# A minibinder against a Sphingomonadaceae PRC-barrel domain protein

A lysine marks this site on the target, a PRC-barrel domain-containing protein from Sphingomonadaceae. It sits in a loop just beyond a β-strand, where a helix, a loop and a strand of the 86-residue minibinder all meet it.

Target sequence: MTDIVSEYRHDLIASDRVEGTVVYNRQGDKLGKISHFMVDKRSGQVRYALLSFGGFLGMGHVHYPLPWSMLAYDTDKGGYVIELAREVLEQAPHYLDEDRPAFDDAYGRNVYQYYGLIYPW

Starting binder sequence: SRKSPRELRQIRAMARALGKVMEAMEDPDGTVELSPSEAFDLLSLMELQGGKSGPEAMAAFAREYPDLVQEFVREFAEEEAAAARQ

The two are predicted to dock like this:
Amino acid sequence: MTDIVSEYRHDLIASDRVEGTVVYNRQGDKLGKISHFMVDKRSGQVRYALLSFGGFLGMGHVHYPLPWSMLAYDTDKGGYVIELAREVLEQAPHYLDEDRPAFDDAYGRNVYQYYGLIYPW
Amino acid sequence: SRKSPRELRQIRAMARALGKVMEAMEDPDGTVELSPSEAFDLLSLMELQGGKSGPEAMAAFAREYPDLVQEFVREFAEEEAAAARQ
Repeated sequence: MTDIVSEYRHDLIASDRVEGTVVYNRQGDKLGKISHFMVDKRSGQVRYALLSFGGFLGMGHVHYPLPWSMLAYDTDKGGYVIELAREVLEQAPHYLDEDRPAFDDAYGRNVYQYYGLIYPW
Repeated sequence: SRKSPRELRQIRAMARALGKVMEAMEDPDGTVELSPSEAFDLLSLMELQGGKSGPEAMAAFAREYPDLVQEFVREFAEEEAAAARQ
């Protein structure tokens, strides 16, 4: 039985470079890619993974901040898995490149509350 | 025993990710944006230091590899200065 959290293992750690990591649902559907992480400067803890779509020539991206604790890495898929209904994600807080939020505590509490999680910072 | 070339590459990657965070900590509030590979390397550092809080893990790694981490801090500071001039 494989522990998904423990899959942050030597193989992934040993990678000299990892390009955008795909996020899947449990059914194996691609939901998008993680473009960036927003990391708390004081603790080094990840506050959000930014699930992103778009970026076709001349077009910006749509970004969905996901609380980090929702993601589990799956070595068989080579990406993150999240247990999330598509409808929940479709209604989730998001932003376009031109509407980038300040990522302040009020924003973070709103994102975490949407997903039913406690904002720990 | 000696560290393998693969282990040395891992250490260098973790030091680079930490250097980016530490350079950003000159303004300690808020967040820093990391690429997926940088974030994976920082997470790898945290897991290597299991049982420590984030600040303790970062400090422990920096104490073990101080020159390497500071080399990357200087590199990111130079990149930030160059970007600000554009």

All structures and effects described here are computed predictions, plausible but untested by experiment.

The lysine is the target's Lys41. In the starting design, the binder's short strand pairs with the target's strand at Phe37 and Val39, while binder helices 2 and 3 cover the target loop at Ser43 and Gly44. Each step is compared with the baseline, the best design up to that point.

## Helix 1, the strand and the start of helix 2

If R6G is applied to the binder, predicted binding stays about flat. Arg6, in helix 1, only grazes the target's His10, and glycine has no lasting contact there. The arginine appears to add little to the interface, and the starting design remains the baseline.

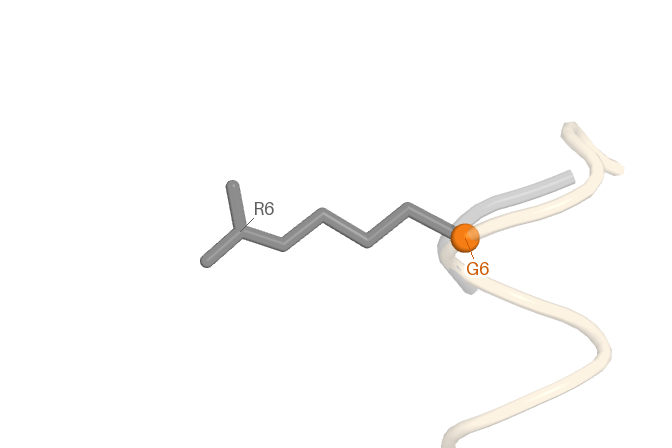
R6G with no target residue near enough to draw; close-ups show the old side chain in gray, the new in orange and target residues in blue. Dashes in these pictures mark polar contacts in a single prediction; the discussion ignores those that don't recur across predictions.

For V32L, the predicted direction of binding is downward. Val32, in the binder's strand, forms a backbone hydrogen bond with target Val39 and rests against Val39 and Lys41. With leucine, the binder has no reliably modelled placement. Valine's β-branched side chain favors strand geometry, which may be part of what is lost. Val32 stays.

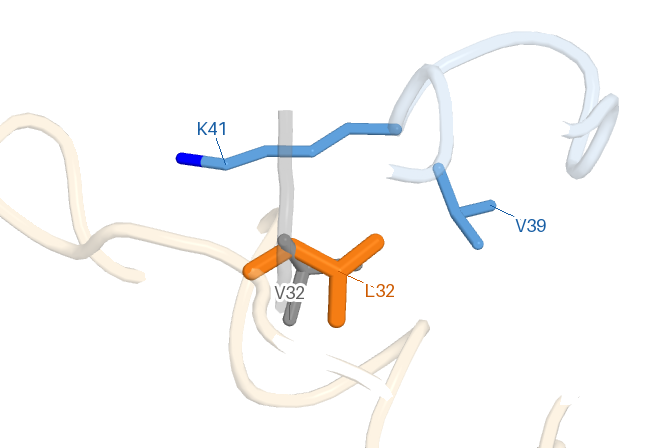
V32L overlaid on the earlier pose, beside target Val39 and Lys41.

The next step looks at P36W, and the predicted call is reduced binding. Pro36 lies at the start of binder helix 2, against target Ser35. The tryptophan variant's position on the target is uncertain, so its contacts cannot be read. A large indole may fit poorly where a compact ring meets the target's strand, and proline is kept.

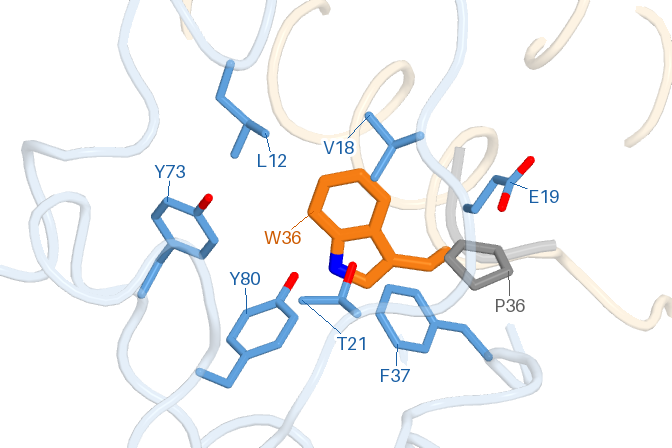
P36W overlaid on the earlier pose, among target residues including Val18, Thr21, Phe37 and Tyr80.

## The loop and its adjoining strand

Incorporating D27Q is predicted to boost affinity greatly. Both residues at this binder loop position make a backbone hydrogen bond to target Lys41. The differences lie elsewhere: binder Phe40 now meets target Ile13, binder Pro55 meets target Arg42, and binder Asp29 loses its salt bridge to Arg42. Removing a charge from an acidic loop may let it settle differently, though the contact at position 27 does not explain the gain. D27Q joins the baseline.

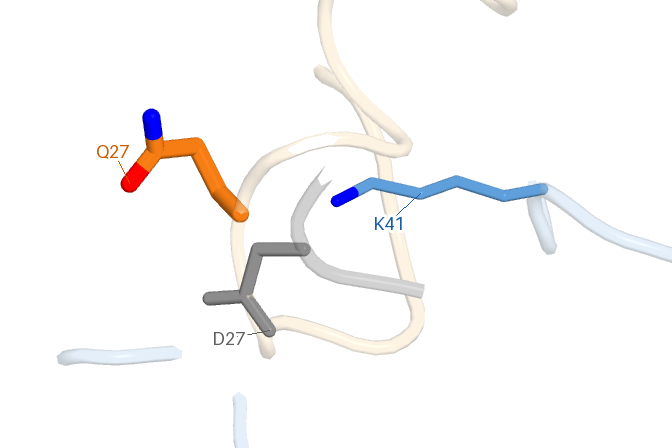
D27Q beside target Lys41, with the old binder overlaid on the new pose.

For D29N, the predicted outcome is a large loss of affinity. In the baseline, binder Asp29 makes a backbone hydrogen bond to target Lys41, whereas the asparagine variant yields no trustworthy complex. The salt bridge to target Arg42 is already absent, so its loss cannot be the cause. An effect on loop shape is possible, and the substitution is dropped.

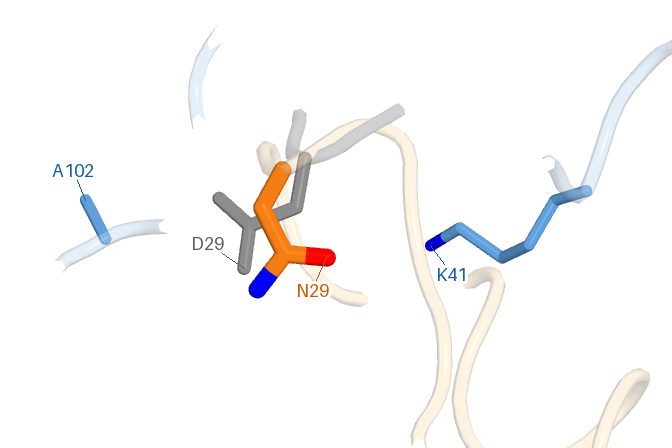
D29N with target Lys41 and Ala102.

If V32W and E47D are applied together, binding is expected to go down. Binder Trp32 keeps the backbone bond to target Val39 and touches Val39 and Lys41, but binder Val21, Ala24 and Met25 all lose contact with that lysine. In helix 2, the shorter Asp47 only brushes target Val5 and Arg9, where Glu47 forms a salt bridge with Arg9. The indole may crowd helix 1 away from the lysine, but the two effects cannot be separated. Neither substitution is kept.

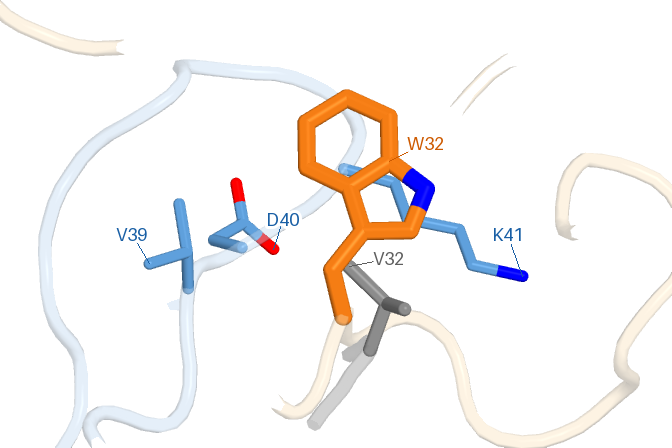
V32W with target Val39, Asp40 and Lys41.

With E33L, modelled binding heads sharply downward. Glu33, in the binder's strand, hydrogen-bonds to target His36, lies against His36 and Met38, and forms a salt bridge with Arg100. Leucine could offer nonpolar contact but neither polar interaction, which probably explains why the variant finds no dependable placement. Glu33 stays.

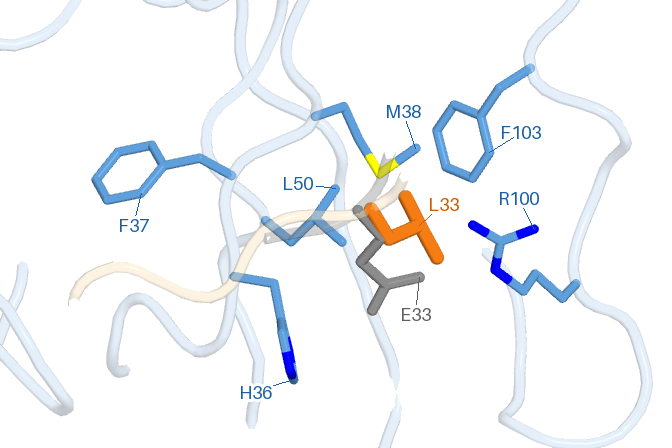
E33L overlaid on the earlier pose, near target residues including His36, Met38 and Arg100.

This step looks at D29G together with S37R, and the predicted call is much stronger binding. Binder Gly29 retains the backbone hydrogen bond to target Lys41, and neighboring Pro28 gains one, while binder Pro55 leaves target Arg42. In helix 2, Arg37 lightly touches target Ser15, where serine has no stable partner. Glycine may help the loop turn around the lysine, and arginine may suit the nearby acidic Asp16 of the target, but neither can be credited alone. Both enter the baseline.

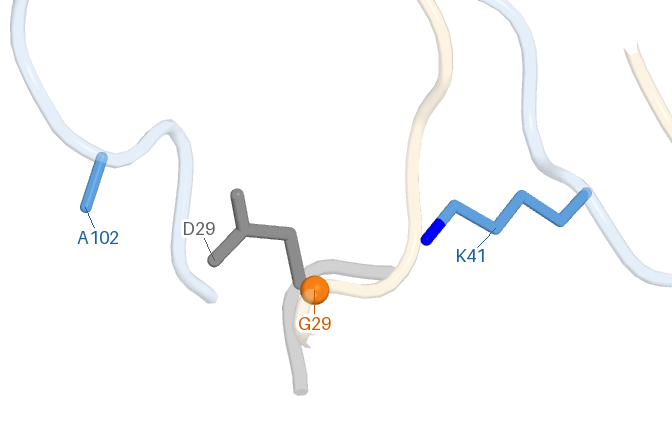
D29G with target Lys41 and Ala102.

## The strand and its flanks

Incorporating R37L is expected to reduce affinity severely. Binder Arg37 has only its faint contact with target Ser15, yet with leucine that contact disappears and the binder shifts on the target. The position may prefer a polar side chain, or benefit from longer-range charge attraction. So slight a contact hardly explains the size of the loss. Arg37 is retained.

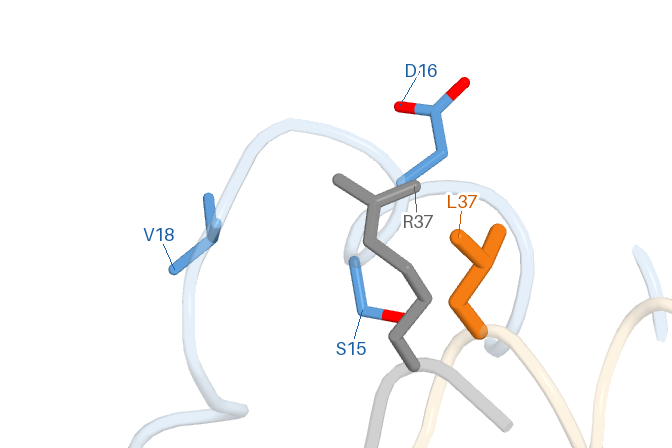
R37L with target Ser15, Asp16 and Val18.

For V32I, the computed outcome is a large loss of affinity. Binder Ile32 preserves the backbone bond to target Val39 and the contact with Lys41, but no longer nestles against Val39. Isoleucine is β-branched too, so strand preference is not enough. Taken with the leucine and tryptophan variants, this suggests a space fitted to valine, which stays.

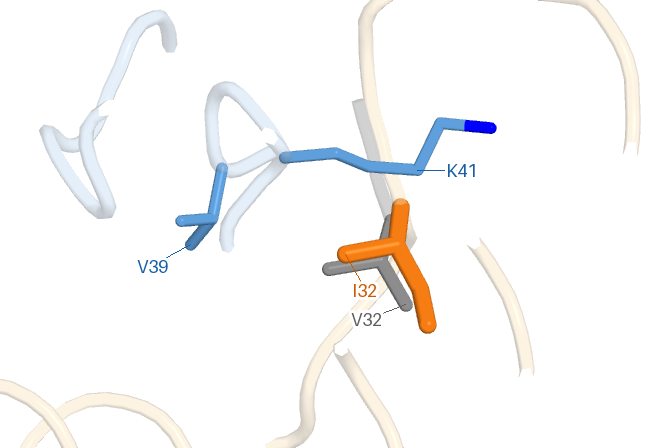
V32I with target Val39 and Lys41.

If E33R is applied, predicted binding falls steeply. Binder Arg33 holds none of the glutamate's contacts with target His36, Met38 and Arg100. The binder moves, and its Met46 comes away from target Gly44. A positive side chain facing Arg100 plausibly turns attraction into repulsion, which agrees with E33L in pointing to a need for the carboxylate. The baseline is unchanged.

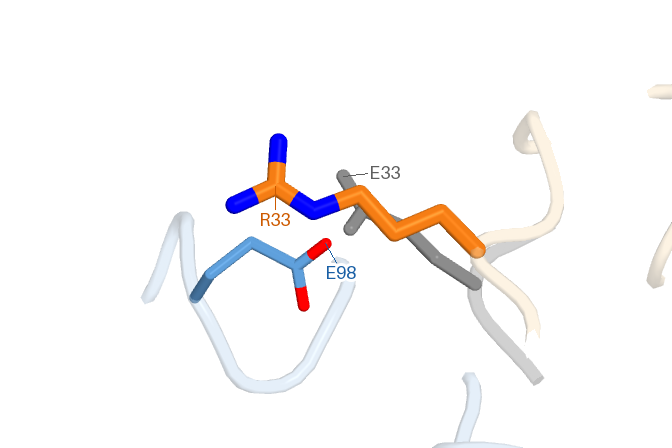
E33R near target Glu98, with the old binder overlaid on the new pose.

For L42E, the predicted direction of binding is strongly downward. Leu42, in binder helix 2, lies over target Gly44, and the glutamate variant cannot be placed with confidence. Glycine leaves the backbone open to close nonpolar packing, and burying a carboxylate there would probably cost its hydration with little in return. Leu42 stays.

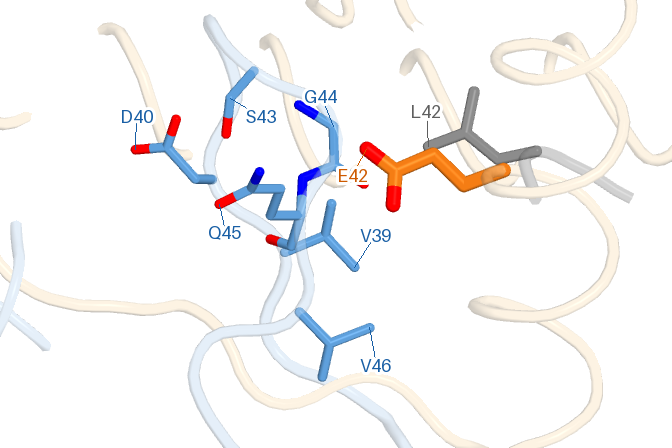
L42E overlaid on the earlier pose, near target residues including Val39, Asp40 and Gly44.

Next comes G30D, and the predicted call is enhanced binding. Binder Asp30 keeps the loop's backbone-to-backbone hydrogen bond with target Lys41, although it brings a negative charge close to target Asp105. Elsewhere, binder Glu47 gains packing and a salt bridge with target Arg9. Aspartate may restrain a loop with two consecutive glycines, and the target's nearby Arg47 may offset the repulsion, but both ideas are inferences. G30D is carried forward.

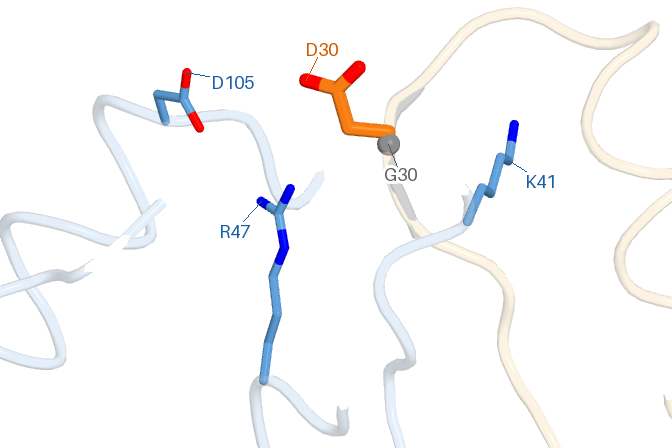
G30D with target Lys41, Arg47 and Asp105.

Incorporating E33W and P36L together is predicted to reduce affinity greatly. In the baseline, binder Glu33 engages target His36, Met38 and Arg100, while binder Pro36 sits against target Thr21, Ser35 and Phe37. The double variant has no reliable binding geometry. Losing either the carboxylate or the compact ring could be responsible, and neither substitution is kept.

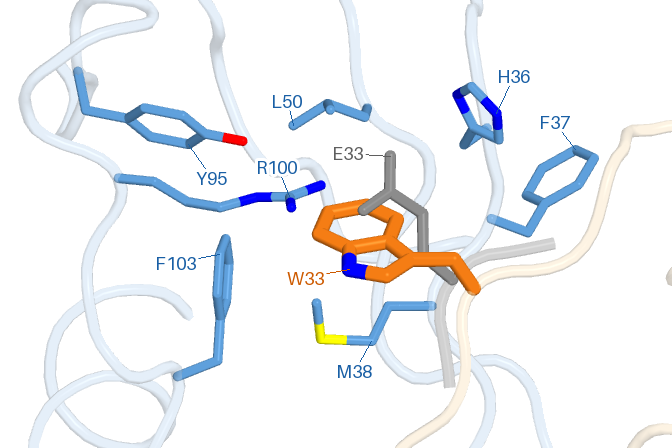
E33W among target residues including His36, Met38, Arg100 and Phe103.

## Helices 2 and 3

For S44N with M58I, the predicted outcome is a loss of affinity. Binder position 44, in helix 2, trades a glancing contact with target His10 for one with Ile13. In helix 3, Met58 spans target Ser43 and Gly44, whereas isoleucine reaches only Ser43. Binder Glu47 also loses its hold on target Arg9. Poorer coverage of the target loop may contribute, though the step isolates neither substitution. Both are dropped.

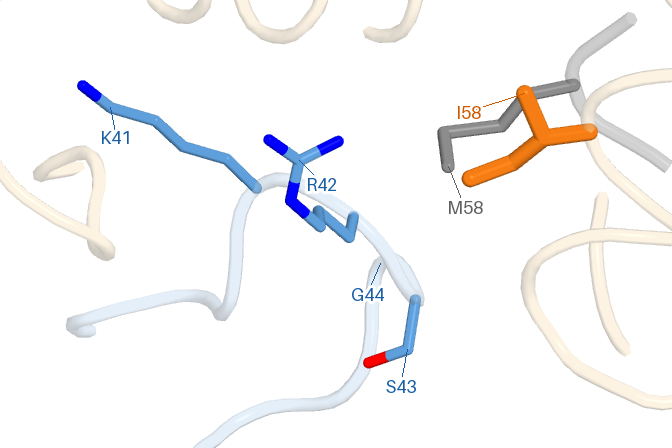
M58I with target Lys41, Arg42, Ser43 and Gly44.

If P36L is applied alone, modelled binding drops sharply. Binder Leu36 still touches target Phe37, but exchanges Thr21 and Ser35 for Gly20. Along the binder's strand, Thr31 gains contact with target Met38 while Glu33 loses its hydrogen bond to target His36. P36L is thus damaging even without E33W. As with P36W, a larger side chain seems to disturb the close fit beside the strand, so Pro36 stays.

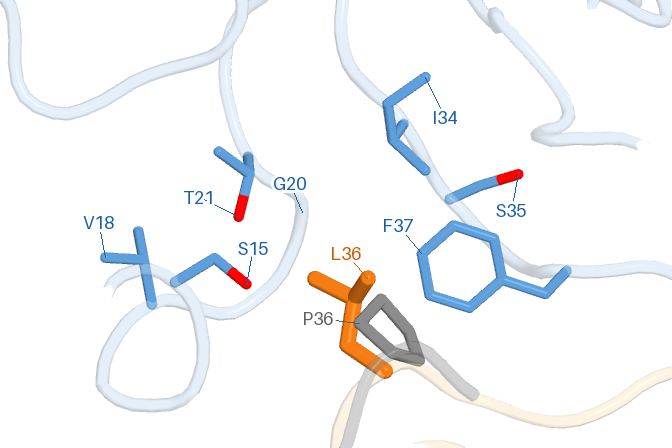
P36L among target residues including Gly20, Thr21, Ser35 and Phe37.

With M58W, the computed direction of binding is downward. Binder Trp58 keeps target Gly44 but contacts Lys41 in place of Ser43. Binder Val21 and Ala24 lose that lysine, and binder Phe40 loses target Ile13. The rigid ring may intrude on the packing around Lys41, whereas flexible methionine covers both Ser43 and Gly44, as neither replacement does. Met58 remains.

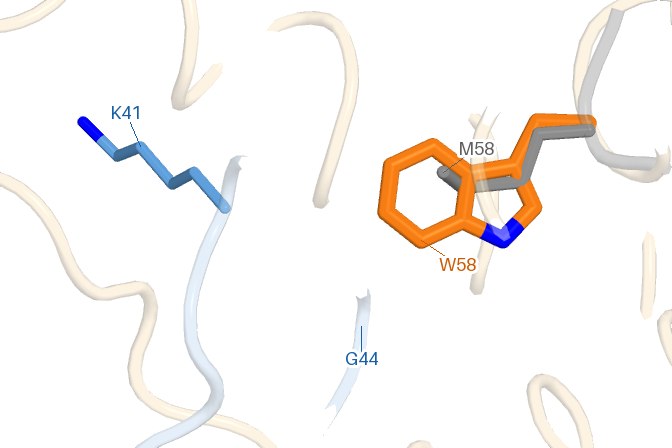
M58W near target Lys41 and Gly44, with the old binder overlaid on the new pose.

A look at L43Q gives a predicted call of essentially unchanged binding. Leu43, in binder helix 2, leans on target Arg9, while glutamine has no persistent partner. Binder Glu47 also loses its packing and salt bridge with Arg9, suggesting that this patch contributes little. The baseline keeps Leu43.

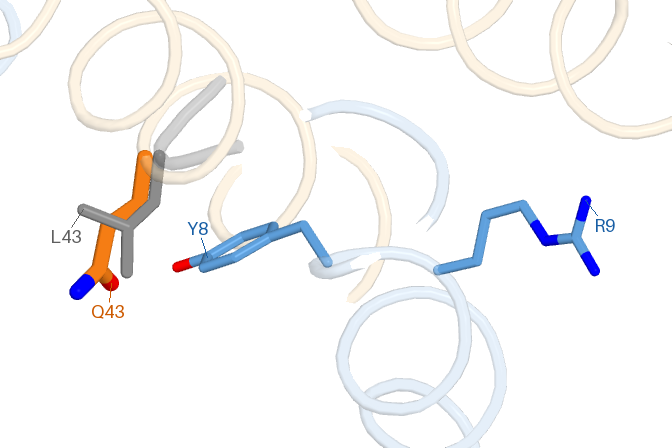
L43Q with target Tyr8 and Arg9.

Incorporating E47A and P55A is not expected to alter affinity appreciably. Binder Ala47 gives up the salt bridge and packing with target Arg9. In helix 3, Ala55 only skims target Arg42 and Ser43, where proline rests on Ser43. Unless the substitutions offset each other, both contacts look dispensable, which also makes the Arg9 bridge a doubtful explanation for the gain with G30D. Neither is adopted.

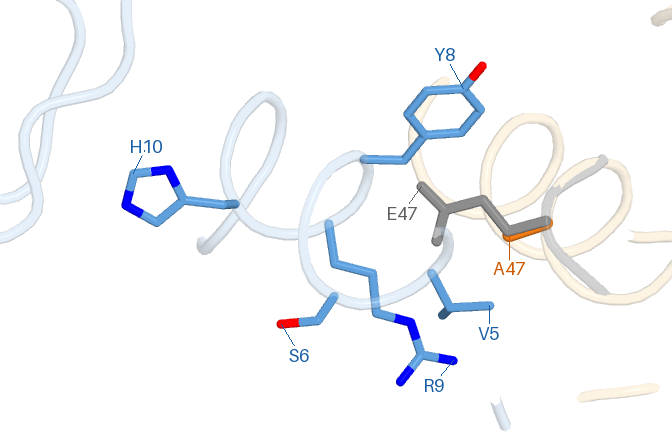
E47A with target Val5, Ser6, Tyr8, Arg9 and His10.

## The whole interface

The best design of the series carries D27Q, D29G, G30D and S37R. It ranks far above the start in predicted binding, and its interface is modelled with confidence.

Best binder sequence: SRKSPRELRQIRAMARALGKVMEAMEQPGDTVELSPREAFDLLSLMELQGGKSGPEAMAAFAREYPDLVQEFVREFAEEEAAAARQ

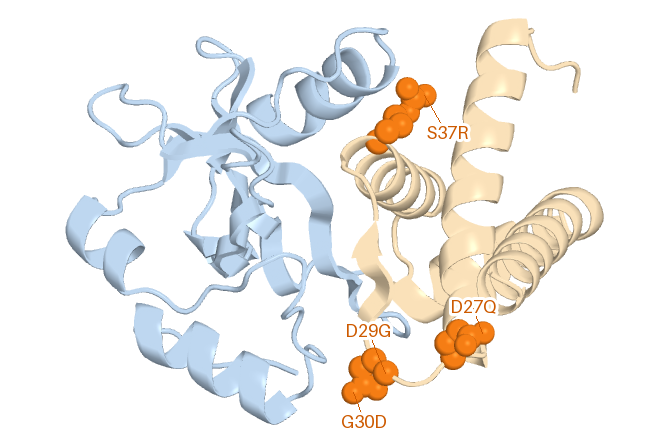
The whole complex, with the target in pale blue, the binder in pale orange and side chains that differ from the start as orange spheres.

The predictions favor a binder that surrounds target Lys41. Binder Val21, Ala24, Met25 and Val32 pack around it, while the loop from positions 27 to 30 supplies backbone hydrogen bonds. The preferred loop has glutamine at 27, glycine at 29 and aspartate at 30, with the glycine's benefit seen only alongside Arg37 in helix 2.

Along the paired strands, the predictions favor a small β-branched valine at binder position 32, a glutamate at 33 to meet target His36 and Arg100, and a compact proline at binder position 36. Over the target's Ser43 and Gly44 loop, they favor the binder's nonpolar Leu42 and flexible Met58. Binder positions 6, 43, 47 and 55 appear more tolerant, even where a substitution removes a salt bridge.

On the binder, the predictions argue against larger side chains at 32 or 36, a bulky ring at 58, removing or reversing the charge at 33, an acid at 42, asparagine at 29 and leucine at 37.